The target is an ABM domain-containing protein: MILIAGSFPVDGTKREAIIEATSAVRVATLAEDGCFEYRFSFACDDDNTVLIFEEWRDQEALTAHFSTPHLAAFQGQMVQFLVGAPSIDRYEASSKGTLR

The starting nanobody, numbered sequentially along its chain, is: QVQLQESGGGSVQAGGSLRLSCVASGSISGILSMDWYRQAPGKQRELVAGIFASGKTNYGDFVKGRFTISRDNAKNTVYLQMDSLKPEDTAVYYCAASYLFRITGEPDYWGHGTQVTVSS

Backbone model:
């Protein structure tokens, strides 16, 4: 399973436009084969930071995601809100279970 | 795909000025940033200046206010105005572009480079 976790430095004064764009891409991405989670959040302690968390079945599913028209549309919207380079990391998880 | 084409390089005496241009074409809507890098012979490639789609700019420490990056969105062109040039500014200057979603920390696209030569 592939996990994606990252942060985007944004202009927080554009919160409503950011919510609209991230909501649209989330709906479309959750319909993709092999997408288990795809969520944007604002950081609790920083109005100018957007976090992303994603869960993908495998690399094939994640690679297919990069070719979708909804991701391309989102990229064109999101770059207008960024005030710096995002920091996004990829993890390979051997298993997923409840905390306990 | 994105294609980047640099122009405006050449030879100039120390204290002179040059203006570099980089025209972007292709799938440019997803570009997060466009940057200028330089590489002198035997040296590592280093960031000169960058401009984000938002308009925010950044500069390498060695620039010290001598260079200015700007963008003309109507022409999909990024400029580097280089003033008070020094012989140590002699290098090949590369235009580079980065997309929002990248696996690596390196720019996704590079131009072919344009030579800048500053004589004393």
């Amino acid at each position: 399973m592939i996990l994606i976790a990252g942060s985007f430095p944004v202009d927080g004064t554009k919160r409503e436009a950011i919510i609209e764009a991230t909501s649209a891409v989330r709906v479309a991405t959750l319909a993709e084969d092999g997408c288990f989670e795809y969520r944007f959040s604002f950081a609790c302690d920083d109005d100018n930071t957007v976090l992303i968390f994603e869960e993908w079945r495998d690399q094939e599913a994640l690679t297919a995601h990069f070719s979708t028209p909804h991701l391309a549309a989102f990229q064109g919207q999101m770059v207008q809100f960024l005030v710096g380079a995002p920091s996004i990391d990829r993890y390979e998880a051997s298993s997923k279970g409840t905390l306990r | 795909q994105v294609q980047l084409q640099e122009s405006g390089g050449g030879s100039v005496q120390a204290g002179g000025s040059l203006r570099l241009s980089c025209v972007a074409s292709g799938s440019i809507s997803g570009i997060l940033s466009m940057d200028w890098y330089r590489q002198a012979p035997g040296k590592q490639r280093e960031l000169v200046a960058g401009i984000f789609a938002s308009g925010k700019t950044n500069y390498g420490d060695f620039v010290k206010g001598r260079f200015t990056i700007s963008r003309d969105n109507a022409k999909n062109t990024v400029y580097l105005q280089m003033d008070s040039l020094k012989p140590e500014d002699t290098a090949v200057y590369y235009c580079a572009a980065s997309y929002l979603f990248r696996i690596t920390g390196e720019p996704d696209y590079w131009g072919h480079g344009t030579q800048v030569t500053v004589s004393s």

All structures and effects on binding described here are computed predictions, not laboratory measurements.

## Mutant 1

Changing the binder's G to F at position 30, F to N at position 52, S to G at position 54 and Y to K at position 99 gives a predicted loss. Neither sequence is placed reliably on the target, so contacts cannot explain why. The starting nanobody remains the parent sequence.

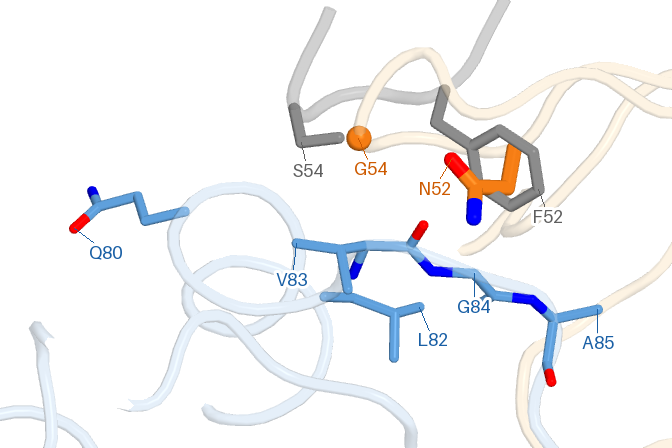
Binder N52 and G54 near target L82 and V83, with old side chains gray, new ones orange and target residues blue. The close-ups each come from a single predicted structure, whose polar contacts are dashed; the discussion ignores those that don't recur across predictions.

## Mutant 2

Together, S to A at position 29, L to V at position 32, F to Q at position 52 and F to D at position 101 are expected to hurt. Two aromatic rings give way to polar groups, but the binding geometry remains uncertain.

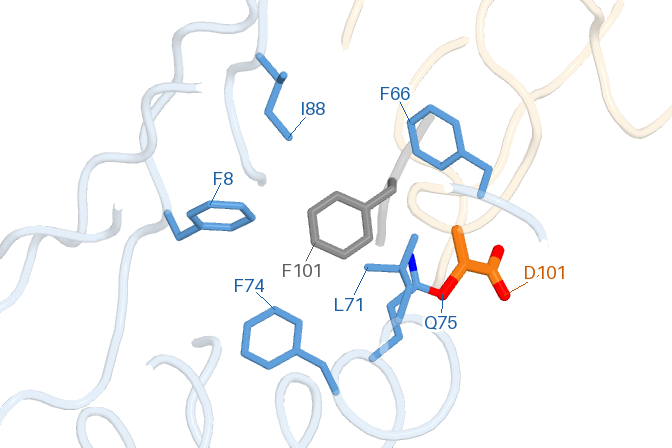
Binder F to D at position 101, with target F74, Q75 and I88.

## Mutant 3

With G to Y at position 30, F to Q at position 52, K to F at position 56 and Y to D at position 99, the nanobody is predicted to bind more weakly. Again, there are no dependable contacts to interpret.

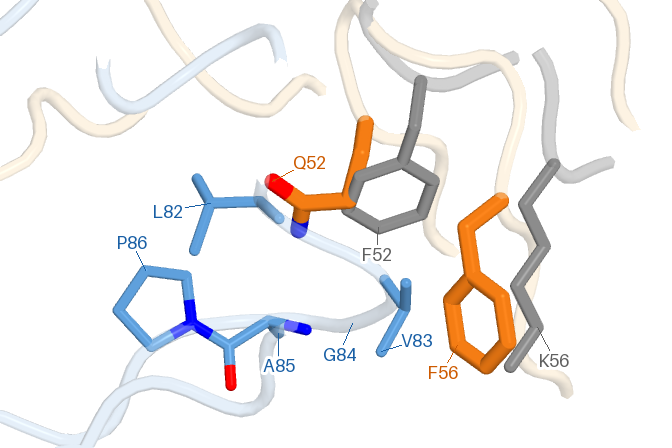
Binder Q52 and F56, with target L82 through P86.

## Mutant 4

Mutating I to M at position 31, L to S at position 32, F to Y at position 52 and L to I at position 100 brings a predicted loss. Without a settled interface, the cause stays open.

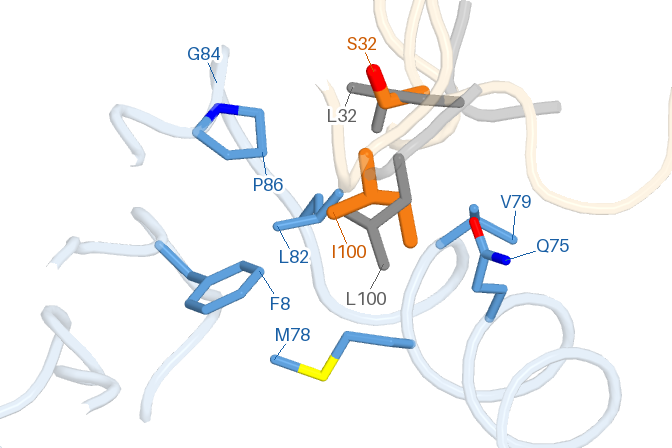
Binder I100 and S32, with target M78, V79 and L82.

## Mutant 5

The mutant carrying F to Y at position 52, A to G at position 53, S to G at position 54 and I to K at position 103 is predicted to bind more tightly. It becomes the parent sequence.

A defined interface now appears. In the binder's CDR2 loop, Y52 rests against target V83 and G84, G53 grazes target V79, Q80 and L82, and G54 forms a backbone-to-backbone hydrogen bond with target L82. Binder K103 makes no lasting contact. The glycines may let the two backbones approach closely, although G54 and Y52 each appeared in an earlier predicted loss, so context seems to matter.

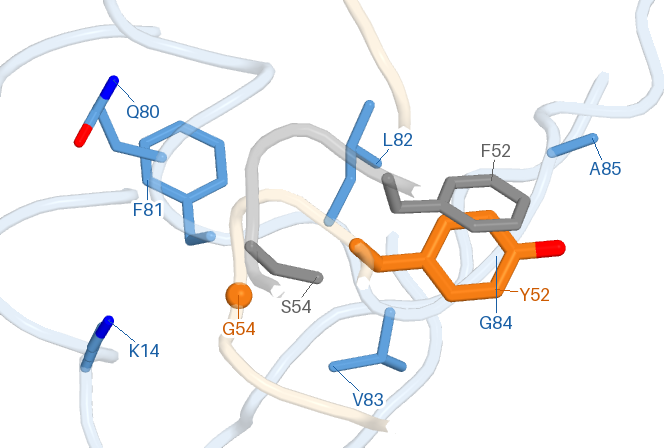
Binder G54 and Y52, with target L82, V83 and G84.

## Mutant 6

Adding G to L at position 30 and T to K at position 57 is expected to help, and both are carried forward. In CDR1, G30 only brushes target V79, whereas L30 lies against Q75 on the target helix. Binder K57 has no steady partner, but L100 in CDR3 gains contact with target M78. Fuller coverage of the helix plausibly explains the gain.

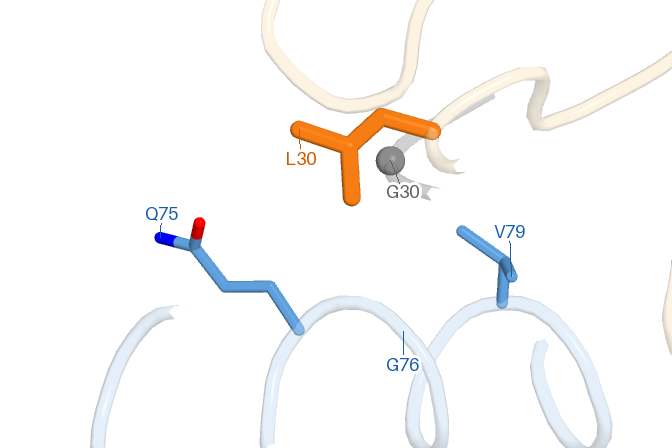
Binder G to L at position 30, with target Q75, G76 and V79.

## Mutant 7

Combining M to V at position 34, Y to R at position 99, R to G at position 102 and E to D at position 106 yields a predicted gain and a new parent sequence. None of these positions consistently touches the target before or after, so any effect is presumably indirect, perhaps through loop shape.

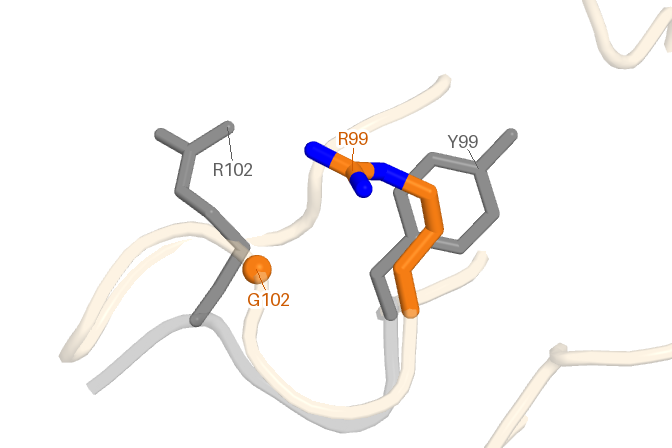
Binder G102 and R99, with no target residue close enough to draw.

## Mutant 8

With I to T at position 31, Y to F at position 52, L to Y at position 100 and F to D at position 101, the nanobody is far less likely to bind, by the model. Its placement becomes uncertain. In the parent sequence, L100 nestles among target Q75, M78, V79 and P86, while F101 covers target P86 and I88. This largely nonpolar surface probably suits a charged aspartate poorly, and tyrosine may not fit leucine's space.

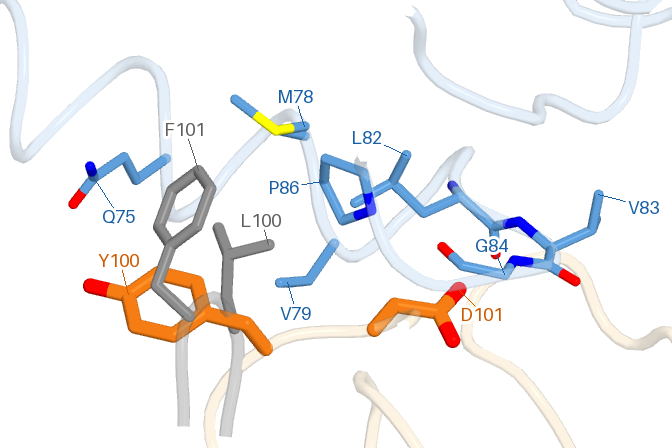
Binder Y100 and D101 overlaid on the parent complex, with target M78, V79 and P86.

## Mutant 9

In CDR1, S to R at position 29, L to Y at position 30, I to P at position 31 and L to I at position 32 produce a large predicted loss. Binder Y30 adds contact with target A72 and G76, while I32 trades target G84 for V79. Broader contact is evidently not enough. Proline and the beta-branched isoleucine may constrain the loop unfavorably.

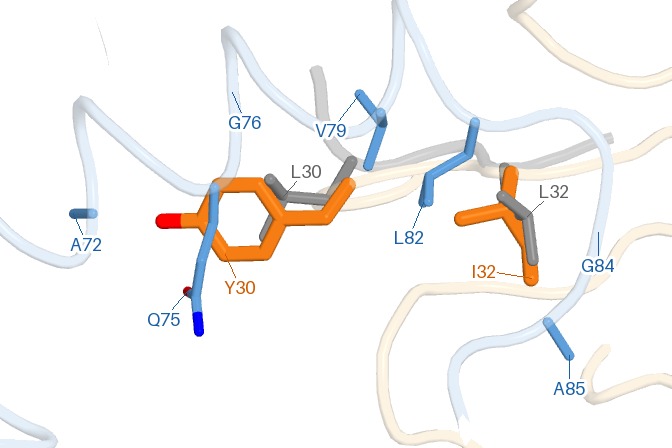
Binder I32 and Y30, with target A72, Q75, V79 and L82.

## Mutant 10

Changing L to I at position 30, I to R at position 31, L to R at position 32 and L to G at position 100 is expected to hurt greatly. No reliable complex remains. Glycine removes the side chain that meets target M78 and V79, and arginine puts charge where binder L32 covers target L82, G84 and A85. Both plausibly disrupt nonpolar packing.

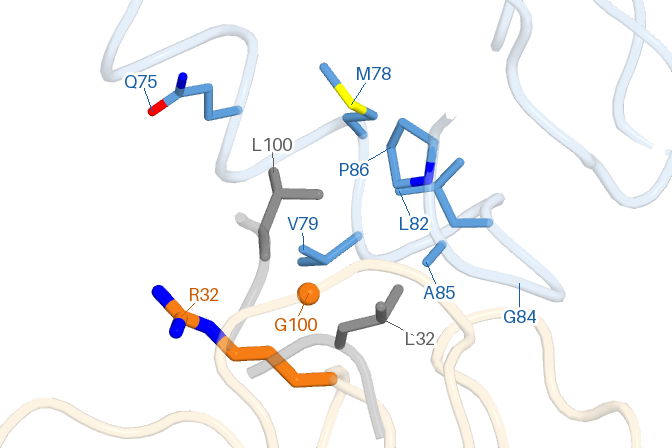
Binder G100 and R32 overlaid on the parent complex, with target M78, L82 and A85.

## Mutant 11

The combination of Y to F at position 52, G to S at position 54, R to N at position 99 and G to R at position 102 is predicted to bind much more weakly. Binder F52 keeps tyrosine's partners, and N99 and R102 make no steady contact. Binder S54 exchanges the backbone-to-backbone bond with target L82 for one with V79, while also hydrogen bonding to target K14 and L82. The loop may have shifted, but these contacts do not clearly explain the loss.

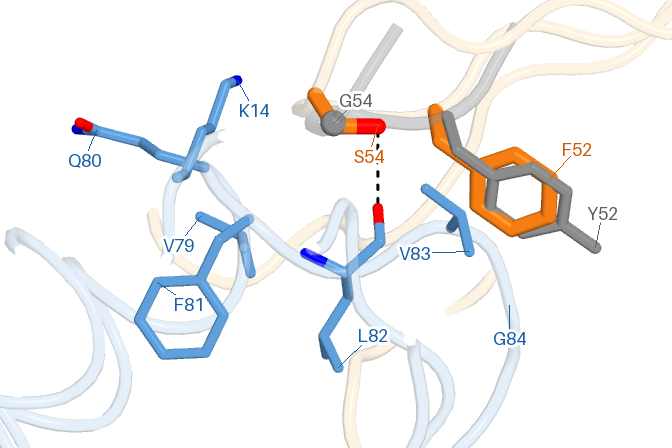
Binder S54 and F52, with target K14, V79, L82 and V83.

## Mutant 12

Mutating Y to H at position 52, G to L at position 53, K to I at position 56 and L to E at position 100 causes a large predicted loss. The interface is no longer well defined. Glutamate would bring charge beside target M78 and V79, and binder L53 could crowd the close approach of CDR2.

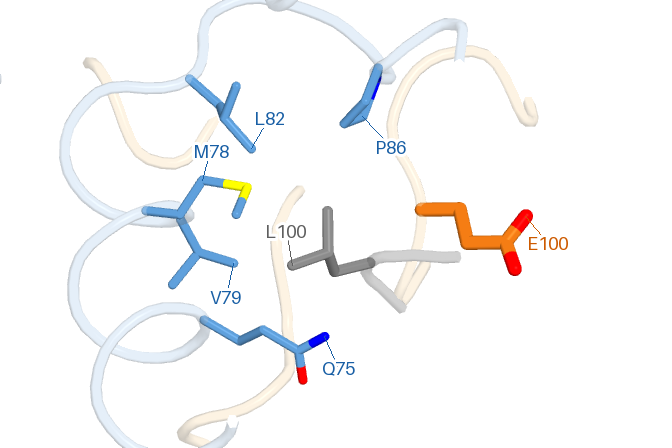
Binder E100 overlaid on the parent complex, with target M78, V79 and P86.

## Mutant 13

Two mutations, L to G at position 32 and K to S at position 56, make binding much less likely, by the model. Binder G32 merely skims target V79 and L82, giving up G84 and A85. Binder L100 and F101 both lose target P86, although L100 gains target F8 and L82. A new hydrogen bond from binder S56 to the target's V83 backbone apparently cannot compensate for the rearranged packing.

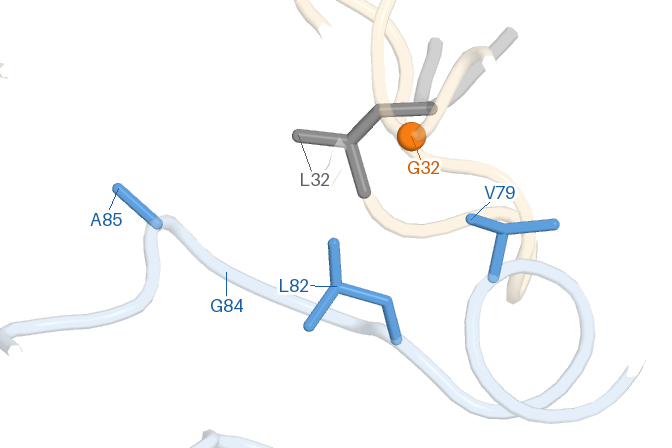
Binder L to G at position 32, with target L82, G84 and A85.

## Mutant 14

Pairing G to F at position 54 with F to L at position 101 is expected to hurt severely. The nanobody loses its defined placement. A bulky ring may obstruct the backbone bond to target L82, while leucine offers target P86 and I88 less surface than phenylalanine does.

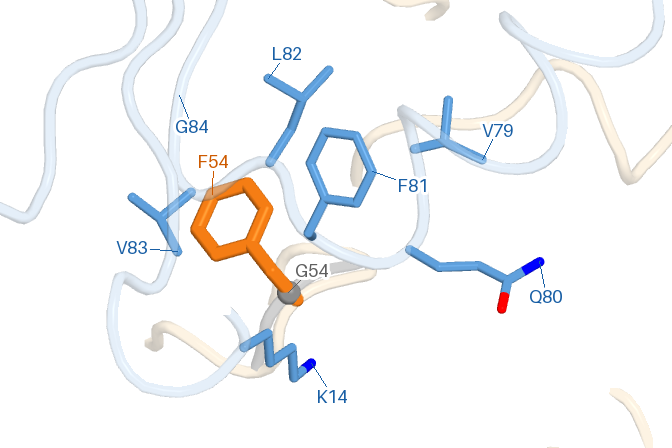
Binder F54 overlaid on the parent complex, with target K14, F81 and L82.

## Mutant 15

With L to F at position 30, L to I at position 32, Y to W at position 52 and L to I at position 100, predicted binding weakens. The larger rings reach additional target residues, but binder I32 loses target G84 and A85, and binder I100 loses target M78 and P86. Since isoleucine and leucine are isomers, shape may matter here as well as hydrophobicity.

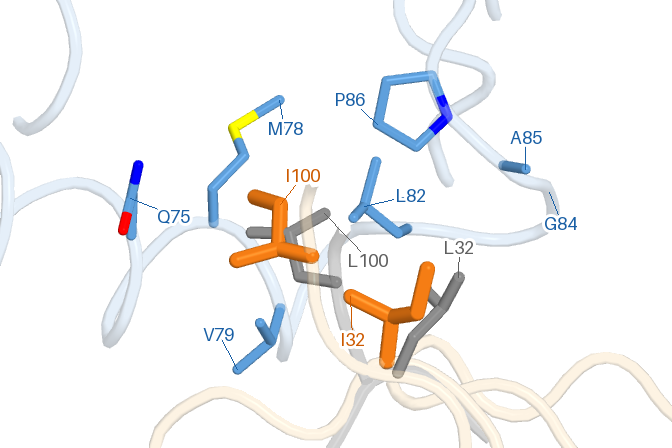
Binder I100 and I32, with target M78, V79, L82 and P86.

## Mutant 16

Introducing L to T at position 30, I to L at position 31, L to E at position 32 and Y to T at position 52 gives a large predicted loss. No trustworthy interface emerges. Like arginine earlier, glutamate probably suits the surface around target L82 poorly, and binder T52 lacks a ring to cover target V83 and G84.

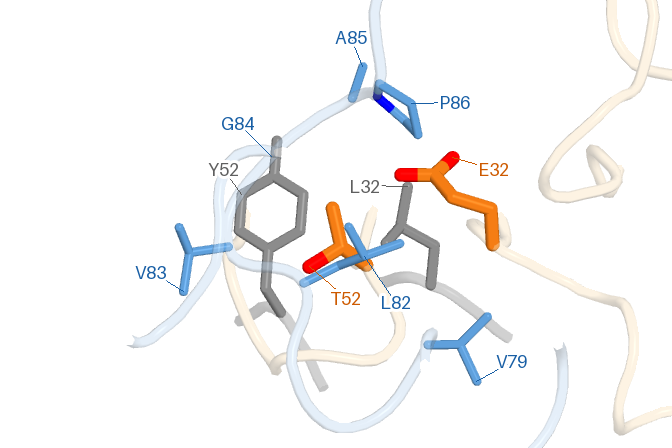
Binder E32 and T52 overlaid on the parent complex, with target L82, V83 and G84.

## Mutant 17

A nanobody with S to H at position 29 and K to I at position 56 is predicted to bind far more weakly. Binder H29 still grazes target G76 and V79, and binder I56 still meets target V83. Binder L32 loses target G84, but so small a change leaves the result largely unexplained.

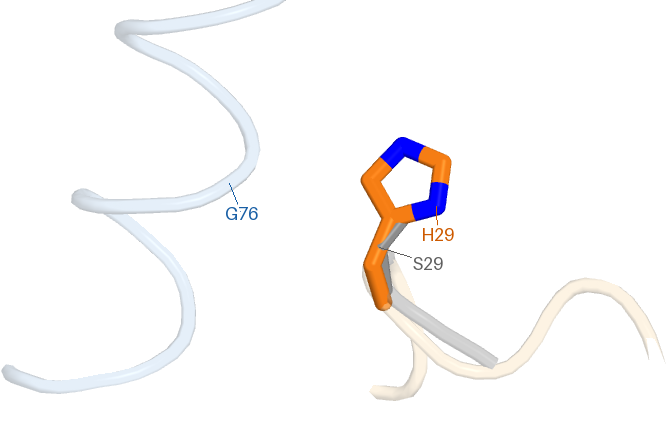
Binder S to H at position 29, with target G76.

## What the predictions favor

Mutant 7, which retains the mutations of mutants 5 and 6, is the best design overall. It is predicted to bind far more tightly than the starting nanobody, with moderate confidence in its interface.

Its sequence is: QVQLQESGGGSVQAGGSLRLSCVASGSISLILSVDWYRQAPGKQRELVAGIYGGGKKNYGDFVKGRFTISRDNAKNTVYLQMDSLKPEDTAVYYCAASRLFGKTGDPDYWGHGTQVTVSS

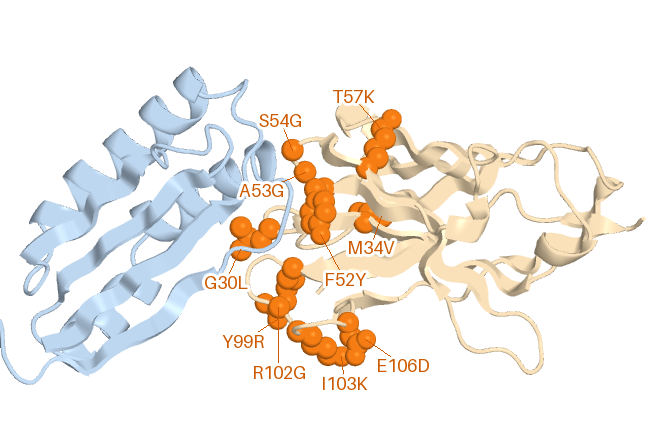
The final complex, with the target pale blue, the binder pale orange and side chains that differ from the start as orange spheres.

The predictions favor closely fitting, mostly nonpolar contact along the target from Q75 to I88. Binder leucines carry much of it: L30 against target Q75, L32 against target L82, G84 and A85, and L100 against target Q75, M78, V79 and P86. Aromatic rings extend the coverage, with binder Y52 over target V83 and G84 and binder F101 over target P86 and I88. In CDR2, glycines are favored at positions 53 and 54, where the backbone meets target L82, along with lysine at position 56 beside target V83.

The model disfavors designs with charge, glycine or even isoleucine at binder positions 32 and 100, and those with bulky side chains at 53 or 54. Because every mutant combines several mutations, these single-position preferences remain inferences.